# Substitutions in a minibinder for a poplar Bet v I family protein

The target is a Bet v I/Major latex protein domain-containing protein from Populus.

Target sequence: MALKLEPPKKRSRASPFEIGSGFLLWLFKALFVDAAEVMPQALPQAIKSIAILEGDGGPGTIKQTYFGDGQYVASLEERTDAIDKENLSYAYTVFEGDALANTYEKIFNESKIEASPDRGSVCKTSTTYYTVGNMDAKADEIKDGQEKQMGLFKAIETYL

Starting binder sequence: SMFRFFAAMAALKSIYDIAETDPDLAEKLYDAYEDFFNDVIEDIEENGVEEDGLTEEEVEESVQDIRNAREAAREAIEEYKEEQQ

Structure prediction before any mutation:
């Protein structure tokens, strides 16, 4: 029998089961479209509940997230700005809540899910902070928010 | 249909990963889950448009991903059973 060589590579989280177009679509739905159902189940200590205050889930929908007991931020409100299932992109604006403090008028977020041969599914996020008046954005708060977003993505990915 | 889709893919990934070290166990697990995989495919095909908000093309993509995962798991099981001989 000829030697059957397994290529030198590890079986990692980036397996072929996580880069198919169906899988990416369902991941997009779980993270953004159906977040009100998924987040409290996946992260019950971090997310107590998400309420749909207005709208049907499409652009213009208003959601209010209630964070778990002991979190620094009690709640926030966000508006869905855009949903693009073909490109797996989602945009929303946080316009009210403790996370804005007296520093930010609003925080705009765009996210896109893509396949990566090295990493499986990847969520790329761009966040824009709009300050009140001439106040400057605080780098520590921006980095903390980005780390929390990455942590939420990882927790959902693990839950699913 | 969302949690069932992910449950099916997770089970298939687990079977695929087990096949390298214990292909006989992977095969038994695959056989035990086969009806579940069929039920998930059927659920997406019958309910994906109306209950999950998918287009017909997105239904086909979802089902095809499960089918590809089933094939990958079966191929891994066969491969490693041959290596044990």
């Amino acid at each position: 029998m000829a030697l059957k060589l397994e290529p030198p590579k590890k079986r990692s989280r980036a397996s072929p089961f996580e880069i198919g177009s169906g899988f990416l679509l369902w991941l997009f739905k779980a993270l953004f479209v159906d977040a009100a159902e998924v987040m409290p189940q996946a992260l019950p200590q971090a997310i107590k509940s998400i309420a749909i205050l207005e709208g049907d889930g499409g652009p213009g929908t208003i959601k209010q997230t209630y964070f778990g007991d002991g979190q620094y931020v009690a709640s926030l409100e966000e508006r869905t700005d855009a949903i693009d299932k073909e490109n797996l992109s989602y945009a929303y604006t946080v316009f009210e809540g403790d996370a804005l403090a007296n520093t930010y008028e609003k925080i705009f977020n765009e996210s896109k899910i893509e396949a990566s041969p090295d990493r499986g599914s990847v969520c790329k996020t761009s966040t824009t902070y709009y300050t009140v008046g001439n106040m400057d954005a605080k780098a520590d708060e921006i980095k903390d928010g980005q780390e929390k977003q990455m942590g939420l993505f990882k927790a959902i990915e693990t839950y699913l | 249909s969302m949690f069932r889709f992910f449950a099916a893919m997770a089970a298939l990934k687990s079977i695929y990963d087990i096949a390298e070290t214990d292909p006989d166990l992977a095969e038994k697990l695959y056989d035990a889950y086969e009806d579940f995989f069929n039920d998930v495919i059927e659920d997406i095909e019958e309910n994906g448009v109306e209950e999950d908000g998918l287009t017909e093309e997105e239904v086909e993509e979802s089902v095809q991903d499960i089918r590809n995962a089933r094939e990958a798991a079966r191929e891994a099981i066969e491969e490693y059973k041959e290596e044990q001989q």

All structures and binding outcomes here come from computation rather than measurement.

## F5L and A69G

The starting binder serves as the parent sequence. Its F5, in helix 1, rests against target G22, F23 and W26, while A69, in helix 3, touches target F17. This candidate is predicted to weaken binding greatly and has no reliable bound pose. Both substitutions shrink side chains, probably loosening the packing, and glycine may also destabilize the helix.

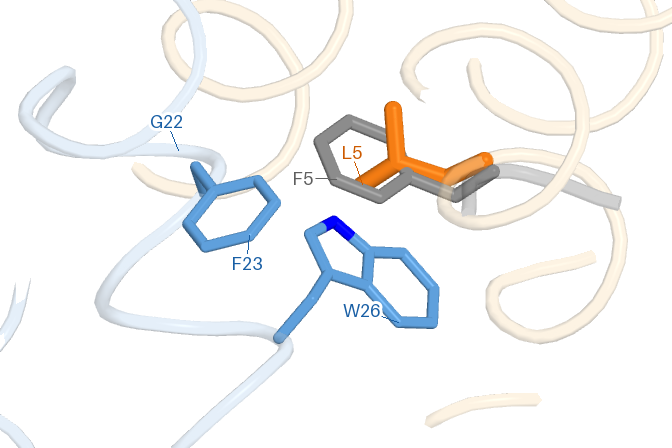
F5L is overlaid on the parent pose, with the old side chain gray, the new one orange and target G22, F23 and W26 blue. Dashes in these pictures mark polar contacts in a single prediction; the text counts only contacts that most of the models share.

## F5Y and A69K

The same binder positions now take larger, more polar residues. The pair is predicted to weaken binding. Y5 keeps target F23 and W26 and hydrogen-bonds to the F23 backbone, and K69 still meets target F17. However, binder M9 loses target F17, and binder D65 loses its hydrogen bond to target G22, suggesting that the added bulk disturbs neighbors.

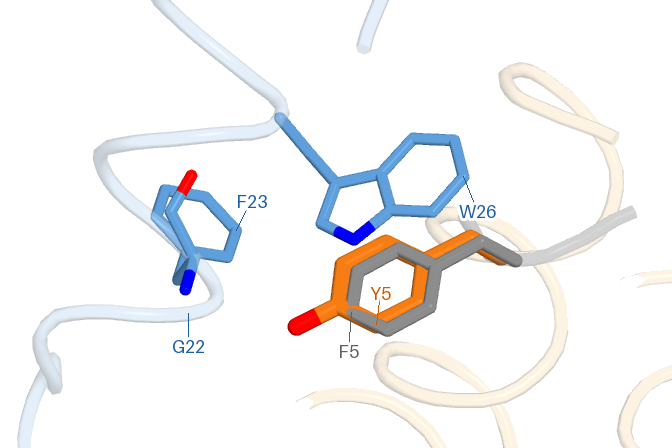
F5Y is shown with target G22, F23 and W26.

## M2W and E79W

Binder M2, in helix 1, lies against target W26, K29, A30, D34 and V38; E79, in helix 3, has no steady partner. Predicted binding weakens sharply, leaving the pose uncertain. A rigid indole may not fit where flexible methionine does.

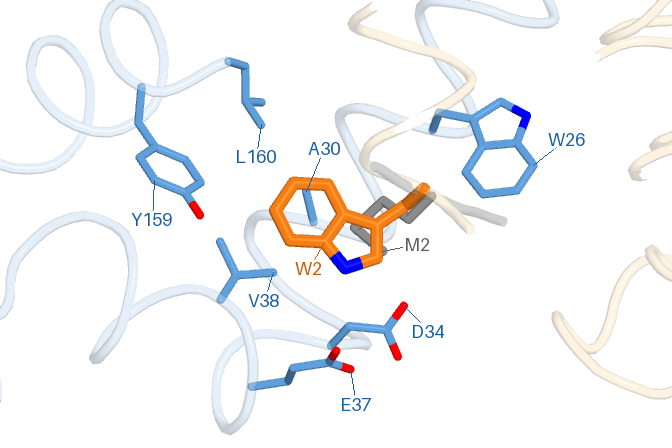
M2W appears with target W26, A30, D34, E37, V38, Y159 and L160.

## D31N and S62N

Binder S62, in helix 3, touches and hydrogen-bonds to target W26, whereas D31, in helix 2, makes no lasting contact. The candidate is predicted to weaken binding severely and cannot be placed reliably. Asparagine can form hydrogen bonds, but perhaps not within serine's space.

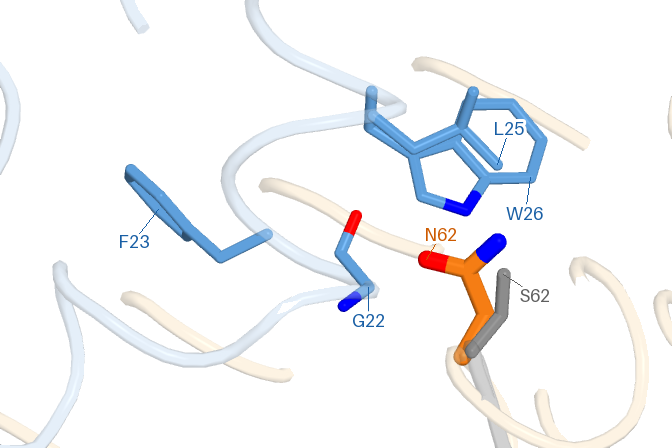
S62N is overlaid on the parent pose beside target G22, F23, L25 and W26.

## L54D and E83Y

Binder loop residue L54 leans on target W26 and K29; E83, in helix 3, has no steady contact. Much weaker binding is predicted, with no dependable pose. A carboxylate is probably a poor partner for the tryptophan ring and lysine's hydrocarbon stem.

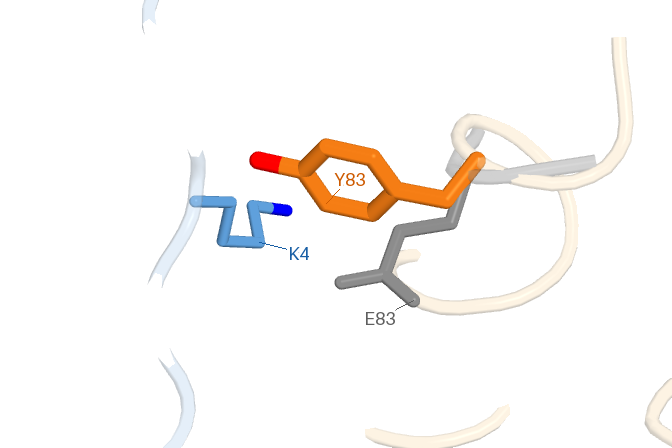
E83Y is overlaid on the parent pose near target K4.

## D52E and D65Q

Binder D52, in helix 2, touches target W26 and makes a backbone hydrogen bond with K29. Binder D65, in helix 3, meets target G20 and G22 and hydrogen-bonds to the G22 and F23 backbone. Lengthening both is predicted to weaken binding greatly. The pose is unresolved, but longer side chains may overshoot these close contacts.

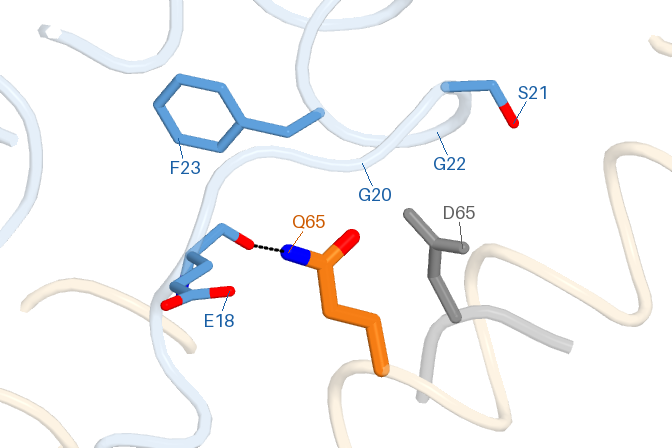
D65Q is shown with target E18, G20, S21, G22 and F23.

## D17Q and S62A

Binder D17, in helix 1, has no steady target partner, while S62A removes the hydroxyl beside target W26. Modelled binding falls steeply, and no trustworthy pose emerges. Losing the hydrogen bond is a plausible cause.

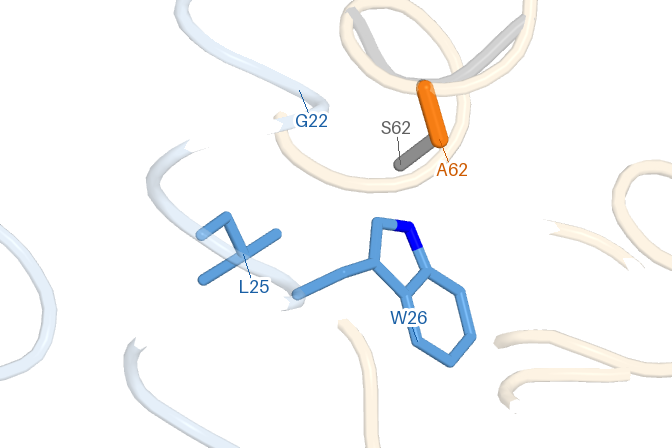
S62A is overlaid on the parent pose with target G22, L25 and W26.

## S62A and R70Q

The same substitution beside target W26 now accompanies one at binder R70, a helix 3 residue without lasting target contact. This too is predicted to weaken binding greatly, with uncertain placement. The repetition casts suspicion on S62A.

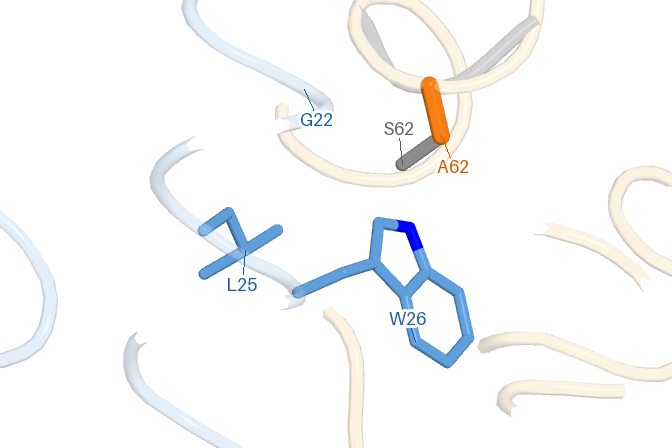
Target G22, L25 and W26 are drawn around S62A, overlaid on the parent pose.

## F5L and L54F

Binder F5 and L54 both touch target W26, and this candidate swaps their side chains. Predicted binding is far weaker, and the binder finds no convincing position. Since overall composition is unchanged, shape at each site probably matters beyond hydrophobicity.

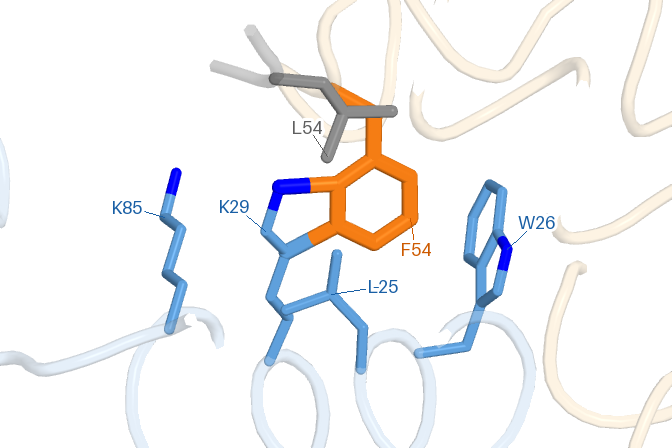
L54F appears with target L25, W26, K29 and K85.

## D39E and S62A

Binder D39, in helix 2, lacks a steady contact and changes alongside S62, the partner of target W26. Again the pair is predicted to weaken binding severely, without a reliable pose. S62A is never tested alone, but similar losses with different companions suggest that the hydroxyl matters.

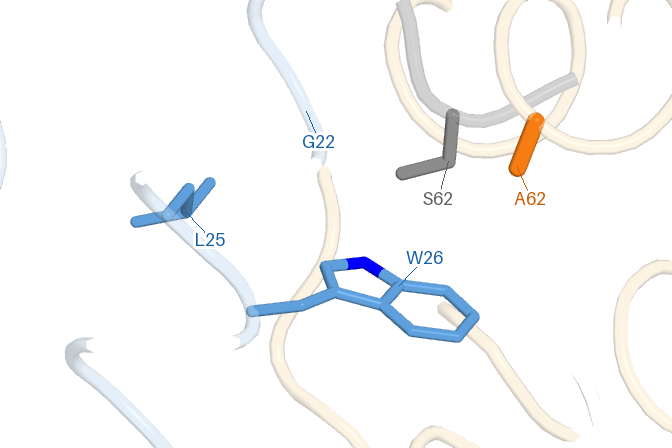
S62A is shown beside target G22, L25 and W26.

## E58W and Y80R

In binder helix 3, E58 touches target L25 and forms a salt bridge with K85, while Y80 hydrogen-bonds to target R11. Replacing them is predicted to weaken binding. The new contacts are uncertain, though tryptophan cannot keep the salt bridge, which may contribute.

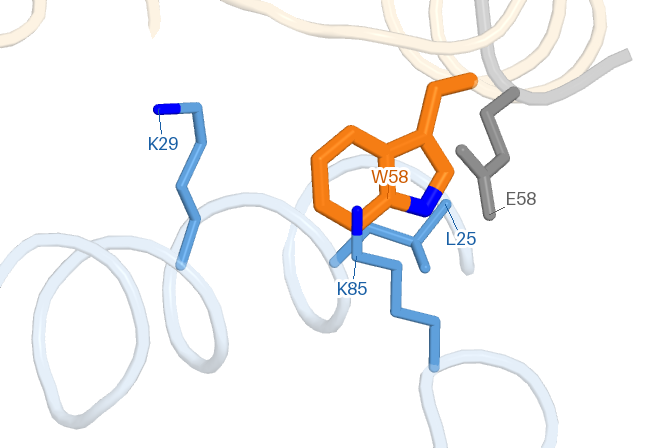
E58W is shown with target L25, K29 and K85.

## S1D and M2R

At the binder's N terminus, S1 touches target W26, and M2 spans the patch from W26 to V38. Predicted binding weakens. D1 only grazes W26; R2 keeps target W26, D34 and V38 and forms salt bridges with D34 and E37, but loses K29 and A30. The charge pairs apparently do not repay the lost packing.

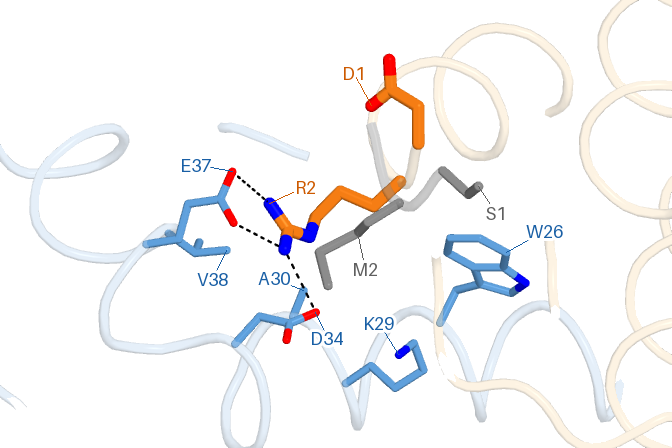
M2R and S1D appear with target W26, K29, A30, D34, E37 and V38.

## D52M and L54Y

Binder D52 and L54 both engage target W26 and K29. A large loss of binding is predicted, with no settled pose. Larger side chains may crowd this turn between helices.

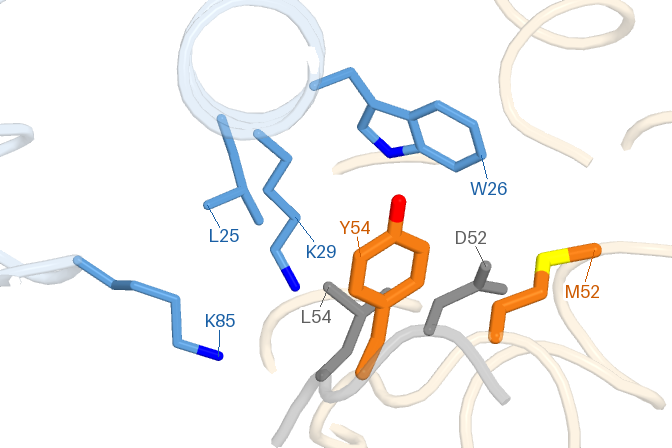
L54Y and D52M are shown with target L25, W26, K29 and K85.

## F5I and K13H

In binder helix 1, F5 meets target G22, F23 and W26, and K13 lies against target F17. The candidate is predicted to weaken binding greatly, and its contacts cannot be assigned. Every F5 replacement accompanies a loss, suggesting a preference for phenylalanine, although none is isolated.

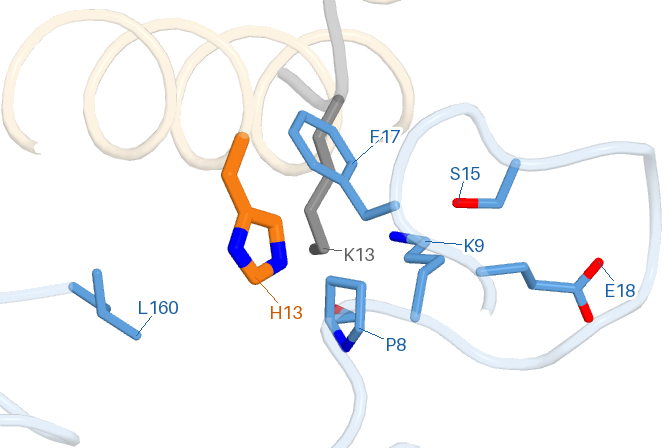
K13H appears with target P8, K9, S15, F17, E18 and L160.

## M9F and E61A

Binder M9, in helix 1, touches target F17, while E61, in helix 3, only brushes target S21 and G22. This pair is predicted to strengthen binding, and the candidate becomes the parent sequence. F9 keeps F17 and also reaches target I19 and F23, while A61 remains marginal. Binder Y16 gains contact with target P16, and binder A72 with target F17. The ring probably fills this hydrophobic patch better, though E61A may contribute.

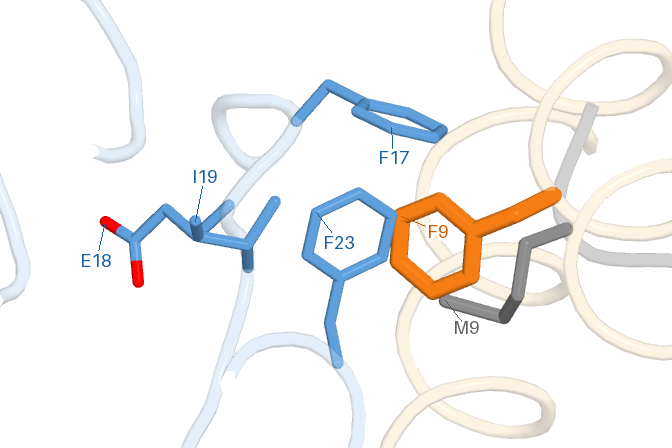
M9F is shown with target F17, E18, I19 and F23.

## I44A and D52M

Binder I44 and D52, in helix 2, both touch target W26, and D52 also bonds to target K29. Against the new parent sequence, predicted binding weakens sharply and the pose becomes unreliable. The substitutions may disrupt the enclosure around W26.

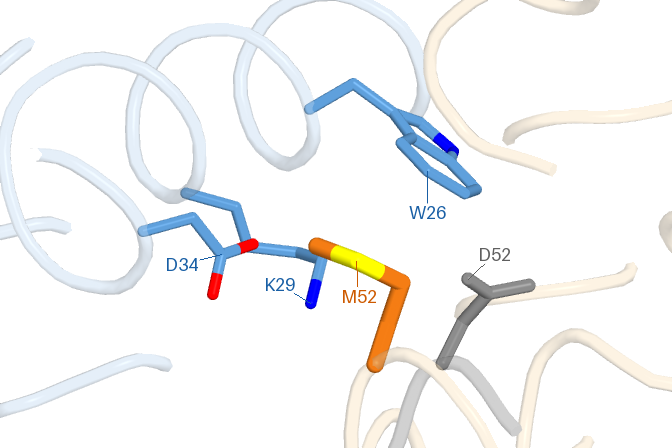
D52M is overlaid on the parent pose near target W26, K29 and D34.

## D17N and Y33K

Neither binder D17, in helix 1, nor Y33, in helix 2, steadily touches the target. The candidate is predicted to strengthen binding and becomes the parent sequence. N17 and K33 also lack steady partners, so their contacts do not explain the gain.

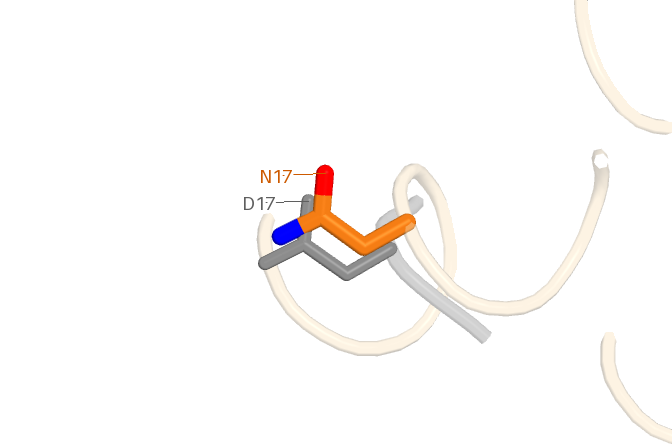
D17N is shown with no target residue close enough to draw.

## F3L and S62M

Binder F3, in helix 1, rests on target Q41 and Y159, and S62 hydrogen-bonds to target W26. Much weaker binding is predicted, with no credible pose, so the parent sequence stands. Methionine lacks serine's small size and hydroxyl, a likely cost, though losing the F3 ring may also matter.

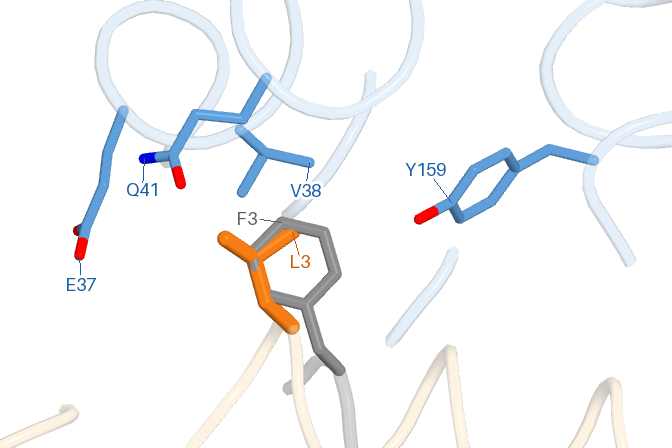
F3L appears with target E37, V38, Q41 and Y159.

## The resulting design and what the target wants

The best design carries M9F, D17N, Y33K and E61A. Together they are predicted to strengthen binding greatly over the start, with moderate confidence in the modelled interface.

Final binder sequence: SMFRFFAAFAALKSIYNIAETDPDLAEKLYDAKEDFFNDVIEDIEENGVEEDGLTEEEVEASVQDIRNAREAAREAIEEYKEEQQ

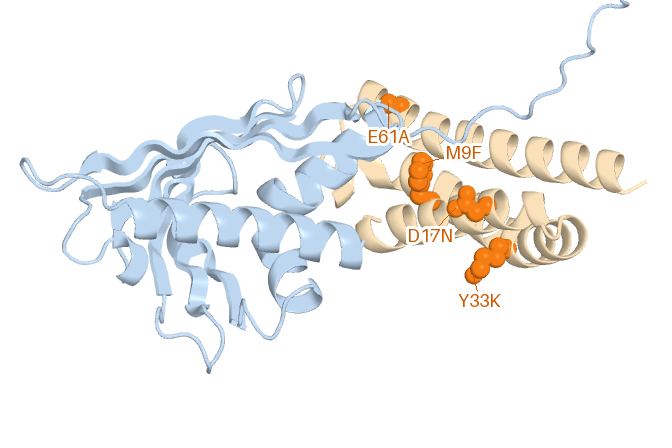
The final complex has the target pale blue, the binder pale orange and side chains changed from the start as orange spheres.

The predictions favor closely fitted hydrophobic packing around target F17, F23 and W26. Binder M2, F5, F6, I44 and L54 surround W26, with phenylalanine preferred at position 5, flexible methionine at 2 and leucine at 54. An aromatic residue at binder position 9 spans target F17, I19 and F23. Binder L12, K13, Y16, A69 and A72 also cover F17, while binder F3 reaches target Y159.

The favored polar groups are a small hydroxyl at binder position 62 for target W26, short aspartates at 52 and 65, and glutamate at 58 opposite target K85. In the final model, binder E75 and E79 also hydrogen-bond to the target loop at S15 and A14, respectively.

Because substitutions come in pairs, these individual preferences remain inferences. The predictions argue against replacing binder S62, resizing the side chains around target W26, or trading their packing for charge.